The target is a NifU family protein from Chloroflexota, or possibly one domain of it. Its site is a mostly helical surface, where nonpolar side chains lie among polar and charged ones beside a loop.

Target sequence: MNDLYERVDKALDEIRPYIHSHAGDVNIVDVSEDGVVKIQMVGTCHGCPMSMLTLRLGIERILIDKVEGVTSVISIRPDEIDFDEIESPNAATS

Starting minibinder, 86 residues: SPRIERKLMRAAAKAFRFFDVLAAGSDPEEARRIARELRRELEEIEREIEEELRENPSEEAKHAKSEVNFYRLMYKVGKERLRKMN

In silico complex, binder last:
Amino acid sequence: MNDLYERVDKALDEIRPYIHSHAGDVNIVDVSEDGVVKIQMVGTCHGCPMSMLTLRLGIERILIDKVEGVTSVISIRPDEIDFDEIESPNAATS
Amino acid sequence: SPRIERKLMRAAAKAFRFFDVLAAGSDPEEARRIARELRRELEEIEREIEEELRENPSEEAKHAKSEVNFYRLMYKVGKERLRKMN
Repeated sequence: MNDLYERVDKALDEIRPYIHSHAGDVNIVDVSEDGVVKIQMVGTCHGCPMSMLTLRLGIERILIDKVEGVTSVISIRPDEIDFDEIESPNAATS
Repeated sequence: SPRIERKLMRAAAKAFRFFDVLAAGSDPEEARRIARELRRELEEIEREIEEELRENPSEEAKHAKSEVNFYRLMYKVGKERLRKMN
């Protein structure tokens, strides 16, 4: 567990220069034994929702490729609910 | 510019497909073909973005430059994986 966290953090260091130029920074919230990595994207560019989605998905691909044991990446914002529950059809957005 | 946005969407799709083919591991020739096409598309997009920045340095153009740089990172990571498969 500690070893997986450290390897994920090291891989993110290679990505951070690209994140810093536009999104601010990325923090690891949690790394589960199943390989689910929870991250929080922080910064001043919250007016770029499409770029943030594409960025998260790209980070997921990179981490799965570079870090054995990573299966998926979830982005968590302070004011958002878990995206795994998308059954709410009203005002719900993905 | 709508033209640059469309090309970025195509490049994104190709980058993700590149990683899908790499993960499957069964067709390195397809992976190499996608890598070459992706590289050419990214170079073309970058030239167009630089031209737009010179003519009209908008927030949209700056955002496009950041986006293309991220796809170049994906390309670089994927190509390194491809070399290890040989």

The site includes the target's nonpolar I15, L55, L57, I59 and I62, along with Y18, H22, R61 and D65. The binder faces it with helices 1 and 3. All structures and shifts in binding here are computed, and none has been checked by experiment. Each step makes changes to the running best, initially the starting binder.

Step 1 changes F to D at position 19, S to I at position 66 and L to Y at position 73. F19 lies against target R61, S66 against target H22, and L73 against target I15, Y18 and I62. The thing to know about this trio is that it is predicted to weaken the interaction. No reliable bound arrangement emerges, but a hydroxyl at position 73 may suit its largely nonpolar neighbours poorly.

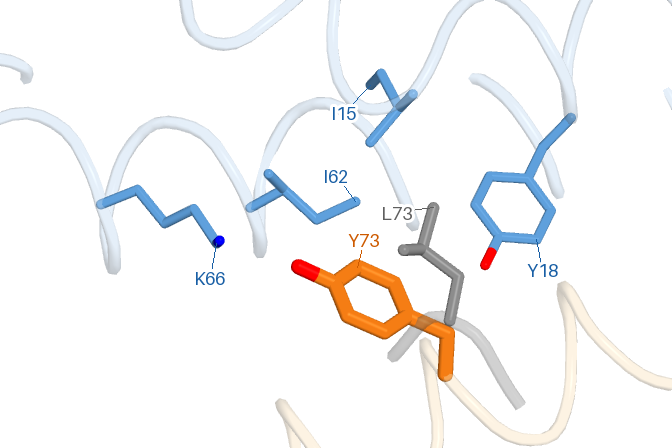
L to Y at position 73, with the old side chain gray, the new one orange, and target I15, Y18, I62 and K66 blue. Each close-up shows one of several predicted models, with close polar atoms joined by dashes; the text goes by what most predictions agree on, which may be fewer bonds.

Step 2 changes F to L at position 16 and R to E at position 81. F16, on helix 1, covers target T54, L57, G58 and R61, while R81, on helix 3, forms a salt bridge with target D65. Of the running best and this variant, the better predicted binder is the running best. The variant's placement is uncertain, though repulsion between E81 and target D65 is a plausible cause.

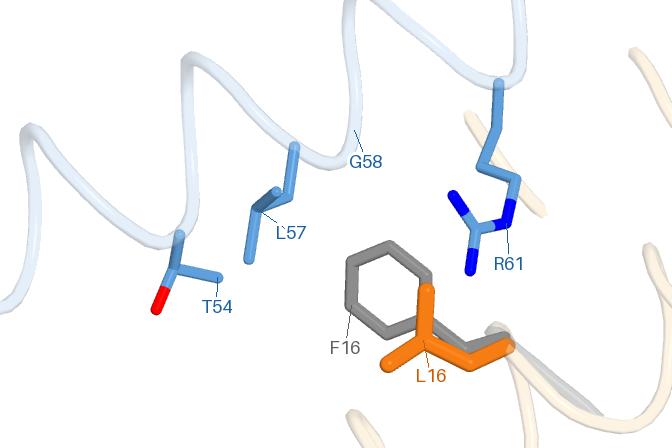
F to L at position 16, overlaid on the earlier pose, with target T54, L57, G58 and R61.

Step 3 changes F to Y at position 70 and M to Q at position 74. Both old residues touch target G58 and I62 from helix 3, and F70 also reaches L55 and I59. In summary, the predicted direction of binding is downward. The new contacts are unresolved, but both changes add polar groups that are probably costly to bury here.

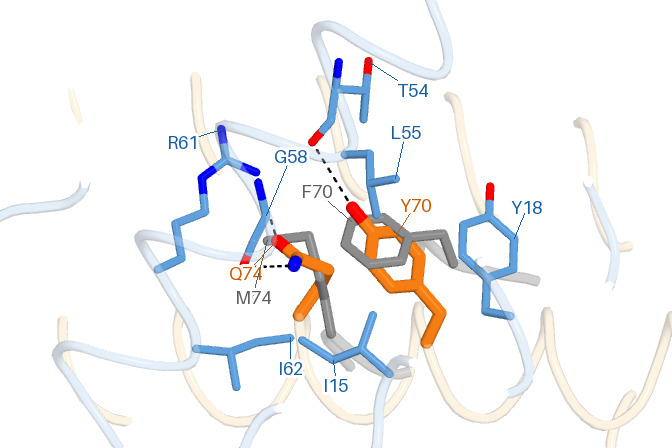
F to Y at position 70 and M to Q at position 74, with target L55, G58 and I62.

Step 4 changes N to L at position 69 and R to Y at position 81. N69 rests on target Y18, and R81 pairs with target D65. With these changes, the binder is expected to bind less tightly. There is no dependable model of the complex. Tyrosine cannot replace the salt bridge, although either change could be responsible.

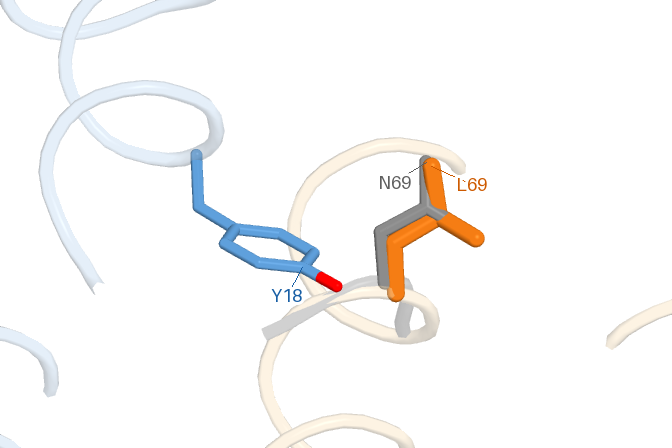
N to L at position 69, overlaid on the earlier pose, with target Y18.

Step 5 changes F to Y at position 70 and L to V at position 73, where the old residues together cover the target's nonpolar patch, including I15, L55 and I62. The variant likely ranks below the running best as a binder. It cannot be placed with confidence. The added hydroxyl may lack a partner, and the shorter valine may leave a gap.

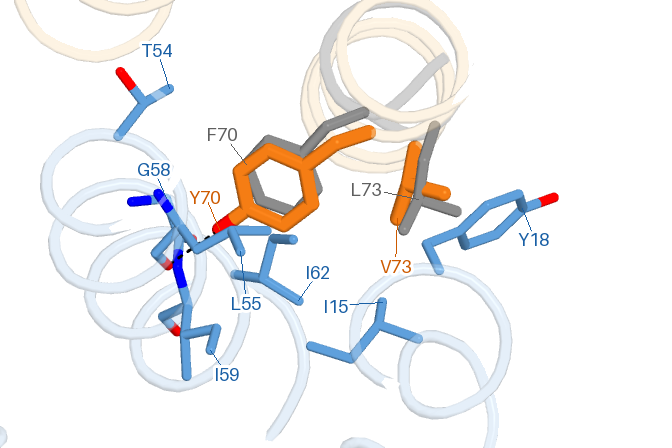
F to Y at position 70 and L to V at position 73, with target I15, Y18, L55 and I62.

Step 6 changes F to D at position 19 and S to Y at position 66, replacing residues that touch target R61 and H22 respectively. The point to take from this pair is that it weakens the modelled interaction. How the variant sits is unclear. Aspartate could in principle pair with arginine, but it may be a poor substitute for a broad ring lying against it.

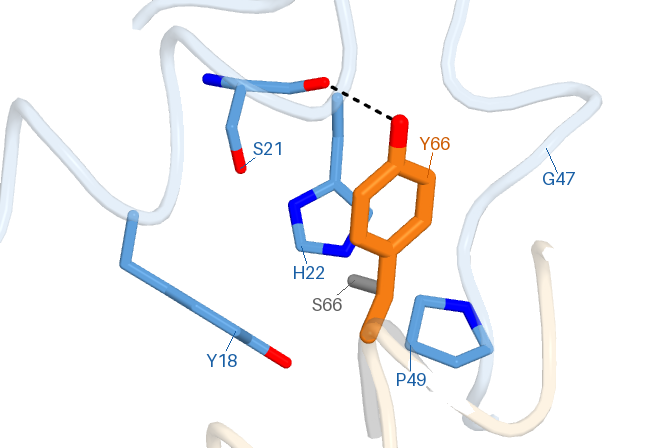
S to Y at position 66, with target Y18, S21 and H22.

Step 7 changes K to R at position 62, V to D at position 77 and R to L at position 81. K62 has no lasting contact, V77 meets target I62 and K66, and R81 bridges to target D65. Between the two designs, the prediction favors the running best. No trustworthy pose results. Adding an acid near target I62 and removing the salt bridge could both contribute.

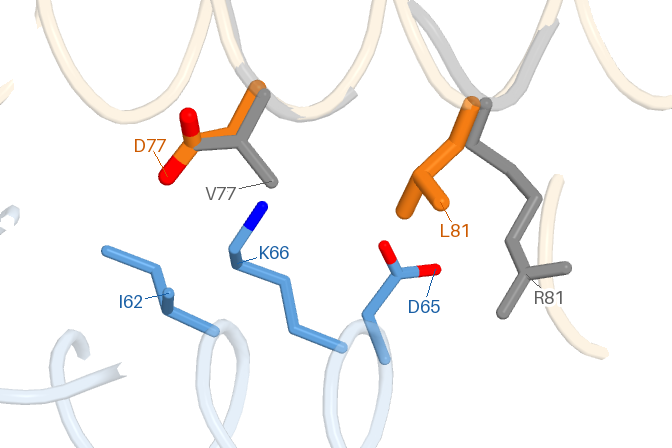
V to D at position 77 and R to L at position 81, overlaid on the earlier pose, with target I62, D65 and K66.

Step 8 changes K to R at position 62 and E to K at position 80, two helix 3 positions without persistent target contacts. In short, predicted binding moves in neither direction. The new residues also stay clear of the target, which probably explains why even a charge reversal is tolerated. Neither change is kept.

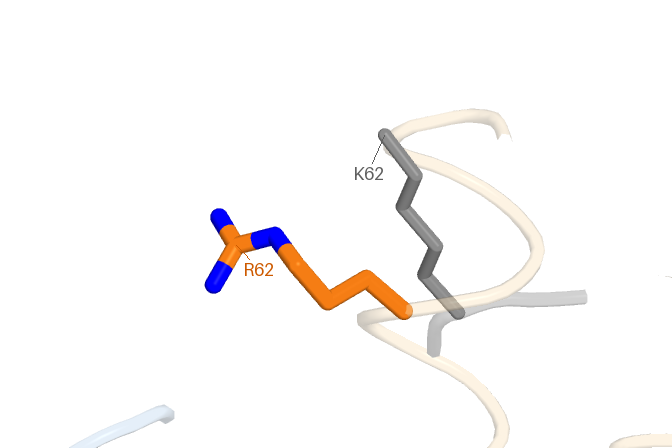
K to R at position 62, with no target residue near enough to draw.

Step 9 changes E to L at position 48, H to Q at position 63 and K to M at position 79. Of the old residues only H63 engages the target, at loop residue C48. The binder is expected to bind about as tightly as before. Q63 grazes target G47, C48 and P49. Binder S66 gains a hydrogen bond to target S21 and binder E67 meets target P49, while binder Y71 leaves target T54. These shifts may cancel out, and the starting design stays.

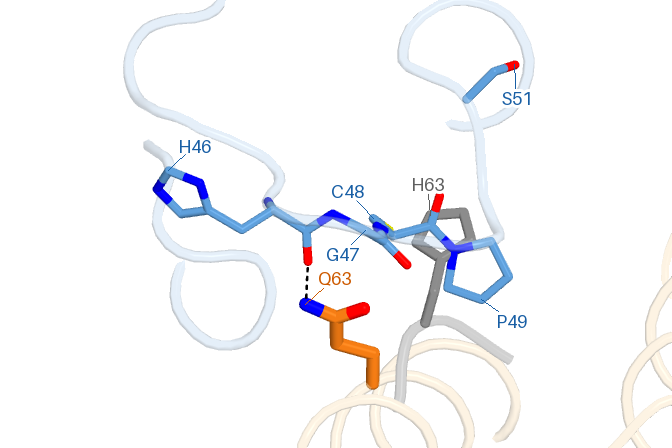
H to Q at position 63, with target G47, C48 and P49.

Step 10 changes F to E at position 16, K to L at position 62 and H to L at position 63. F16 covers the target helix around L57 and G58, K62 has no regular partner, and H63 touches target C48. As a binder, this variant likely falls below the running best. Its contacts cannot be assigned, but burying a charge at position 16 is a reasonable suspect.

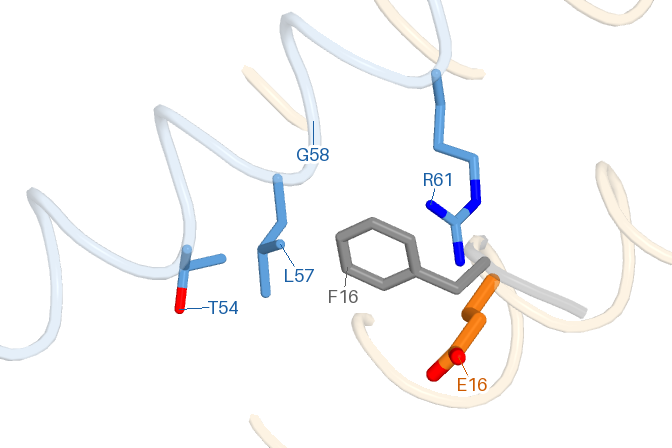
F to E at position 16, overlaid on the earlier pose, with target T54, L57, G58 and R61.

Step 11 changes F to V at position 70 and L to F at position 73. F70 sits on target L55, G58, I59 and I62, and L73 on target I15, Y18 and I62. What matters about this pair is that it is predicted to weaken binding. No convincing pose is found. Target G58 has no side chain, so it leaves room that a ring can fill and valine probably cannot.

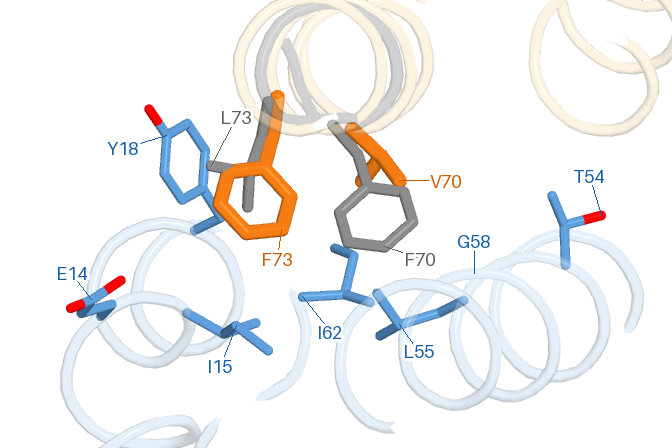
F to V at position 70 and L to F at position 73, overlaid on the earlier pose, with target I15, Y18, G58 and I62.

Step 12 changes F to L at position 16 and S to F at position 66. F16 spans target T54, L57, G58 and R61, and S66 touches target H22. Of the two designs, the better predicted binder is the variant, which becomes the running best. L16 retains only target L57 and R61, F66 lies against target S21, and binder V77 loses target I62. Since leucine covers less, the added surface of F66 is the likelier source of the gain, though it is not tested alone.

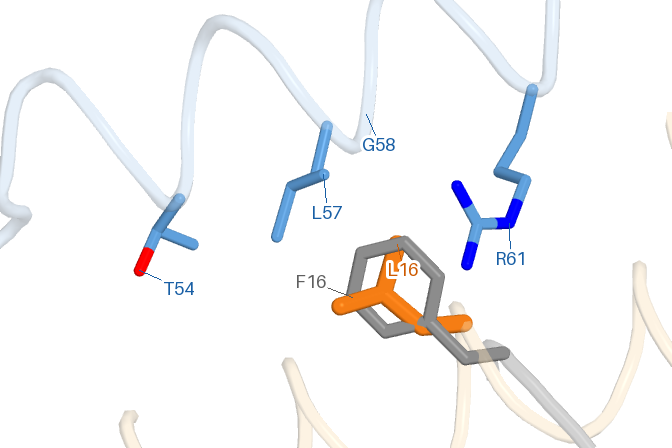
F to L at position 16, with target T54, L57, G58 and R61.

Step 13 changes L to F at position 16, H to M at position 63 and E to D at position 67. L16 touches target L57 and R61, and H63 now meets target C45 and C48. E67 lies against target P49 and M50, hydrogen bonding to the M50 backbone. In summary, computed binding goes down. F16 regains target T54 and G58, M63 adds target H22, and D67 keeps the same partners, so the contacts do not explain the decline.

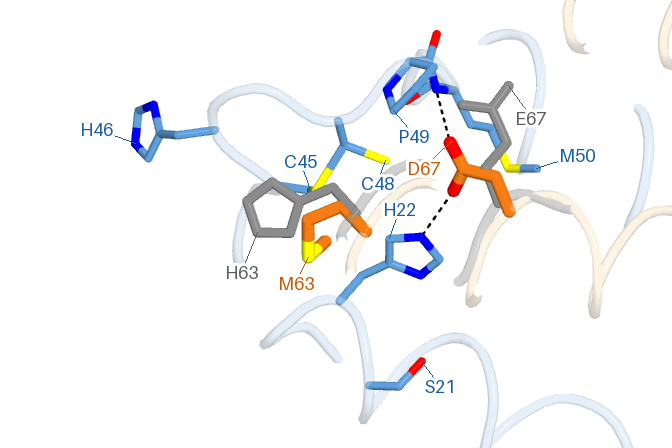
H to M at position 63 and E to D at position 67, with target H22, C45, C48, P49 and M50.

Step 14 changes E to V at position 5, F to W at position 70 and L to M at position 73. E5 has no stable contact, F70 meets target M50, L55, G58 and I62, and L73 meets target I15, Y18 and I62. The binder is expected to hold less tightly. V5 stays free and M73 keeps its neighbours, but W70 now lies on target Y18, I19, L55 and I59. Among other shifts, binder M74 loses target I62 while binder V77 regains it. The larger ring may fit poorly over target G58.

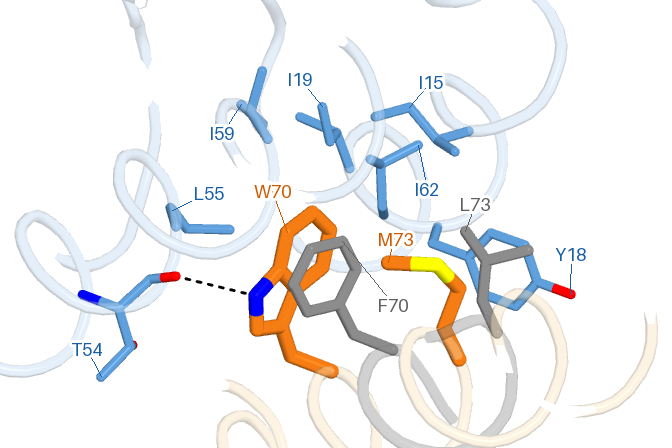
F to W at position 70 and L to M at position 73, with target Y18, I19, L55 and I59.

Step 15 changes K to R at position 62 and K to R at position 84, neither of which consistently touches the target. The variant likely ranks alongside the running best as a binder, and is not kept. R62 remains unengaged, R84 only brushes target D65, and binder H63 picks up target H46. Swaps that preserve charge at the margins probably alter little.

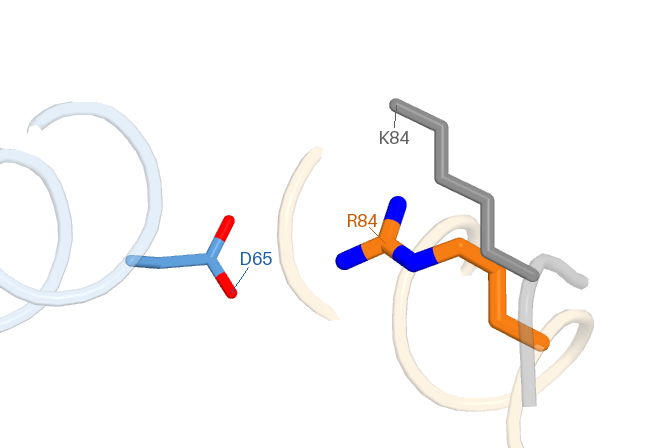
K to R at position 84, with target D65.

Step 16 changes F to S at position 66 and L to F at position 73. F66 rests on target S21, and L73 on target I15, Y18 and I62. The thing to know is that the predicted interaction stays about the same, so the running best stands. S66 skims target Y18, S21 and H22, F73 meets target Y18 and I62, and binder A12 gains target T54. Adding one ring may offset removing the other.

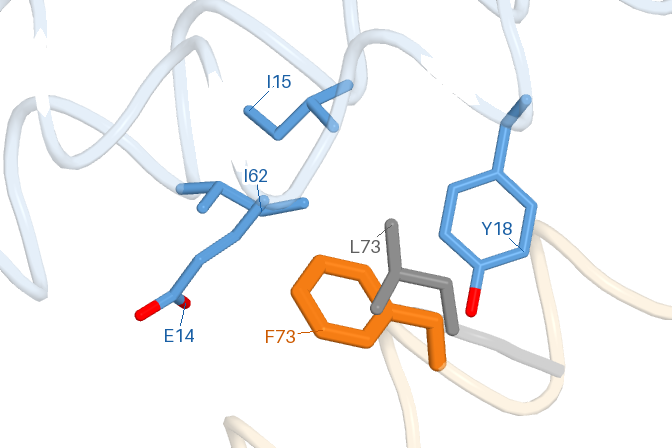
L to F at position 73, with target E14, I15, Y18 and I62.

Step 17 changes L to F at position 16, E to D at position 67 and L to F at position 73. L16 touches target L57 and R61, E67 target P49 and M50, and L73 target I15, Y18 and I62. Of the two designs, the variant is predicted to be the better binder by far, and it becomes the running best. F16 recovers target T54 and G58, D67 hydrogen bonds to target H22 and S51, and F73 extends to target E14. Binder M9 and Y71 also engage target T54, the latter by a hydrogen bond, and binder F66 reaches target H22. Each change appeared earlier without a gain, so the benefit probably depends on the combination, perhaps with H63 and F66 in place.

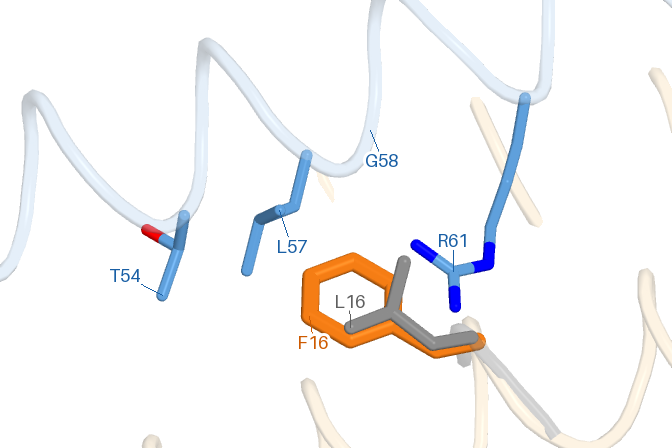
L to F at position 16, with target T54, L57, G58 and R61.

Step 18 changes D to N at position 20 and M to K at position 74. D20 forms a salt bridge with target R61, and M74 covers target G58 and I62. In summary, predicted binding falls steeply, and both changes are dropped. The variant has no reliable pose. It removes the acid that pairs with target R61 and puts a positive charge on a nonpolar surface nearby, either of which could be costly.

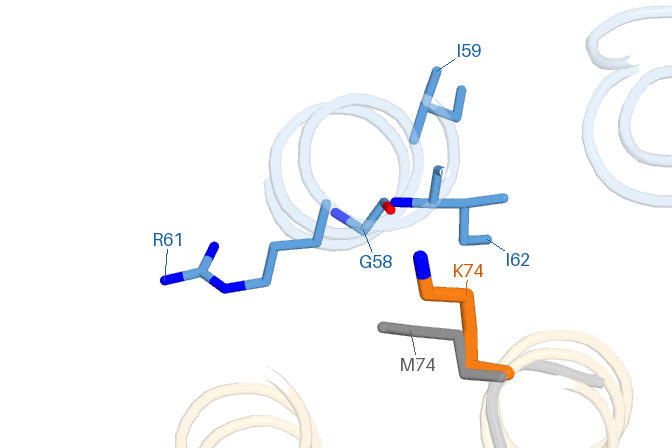
M to K at position 74, overlaid on the earlier pose, with target G58, I59, R61 and I62.

The best design overall comes from step 17 and is predicted to bind far better than the start, with a confidently modelled interface. It carries S to F at position 66, E to D at position 67 and L to F at position 73.

Final sequence: SPRIERKLMRAAAKAFRFFDVLAAGSDPEEARRIARELRRELEEIEREIEEELRENPSEEAKHAKFDVNFYRFMYKVGKERLRKMN

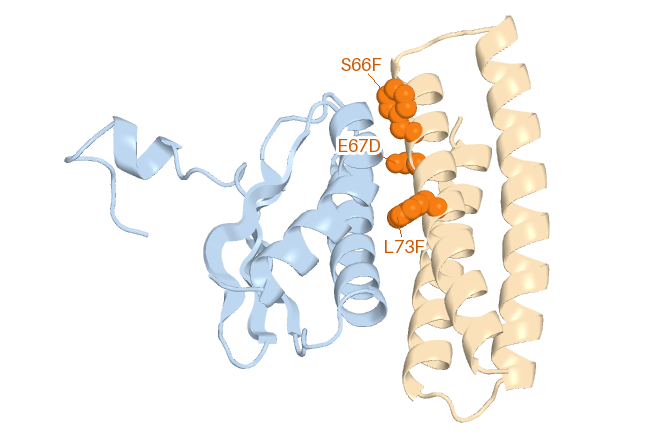
The final complex, with the target pale blue, the binder pale orange and the side chains that differ from the start as orange spheres.

The predictions favor a nonpolar, largely aromatic centre. Binder F70, F73 and M74 cover the target surface formed by I15, Y18, L55, G58 and I62, with binder V77 beside them at target K66. Binder F16 covers target T54, L57, G58 and R61, although leucine can serve there. Near target S21, H22 and S51, the preferred combination is histidine at binder position 63, phenylalanine at 66 and a short acid at 67. Two charge pairs complete the interface: binder D20 with target R61, flanked by binder F19, and binder R81 with target D65.

The predictions disfavor variants that put charges at binder positions 16, 19, 74 or 77, remove either salt bridge, or replace F70 with a smaller, larger or more polar residue. Changes away from the interface show little predicted benefit. Because every step combines changes, these preferences for single positions remain inferences.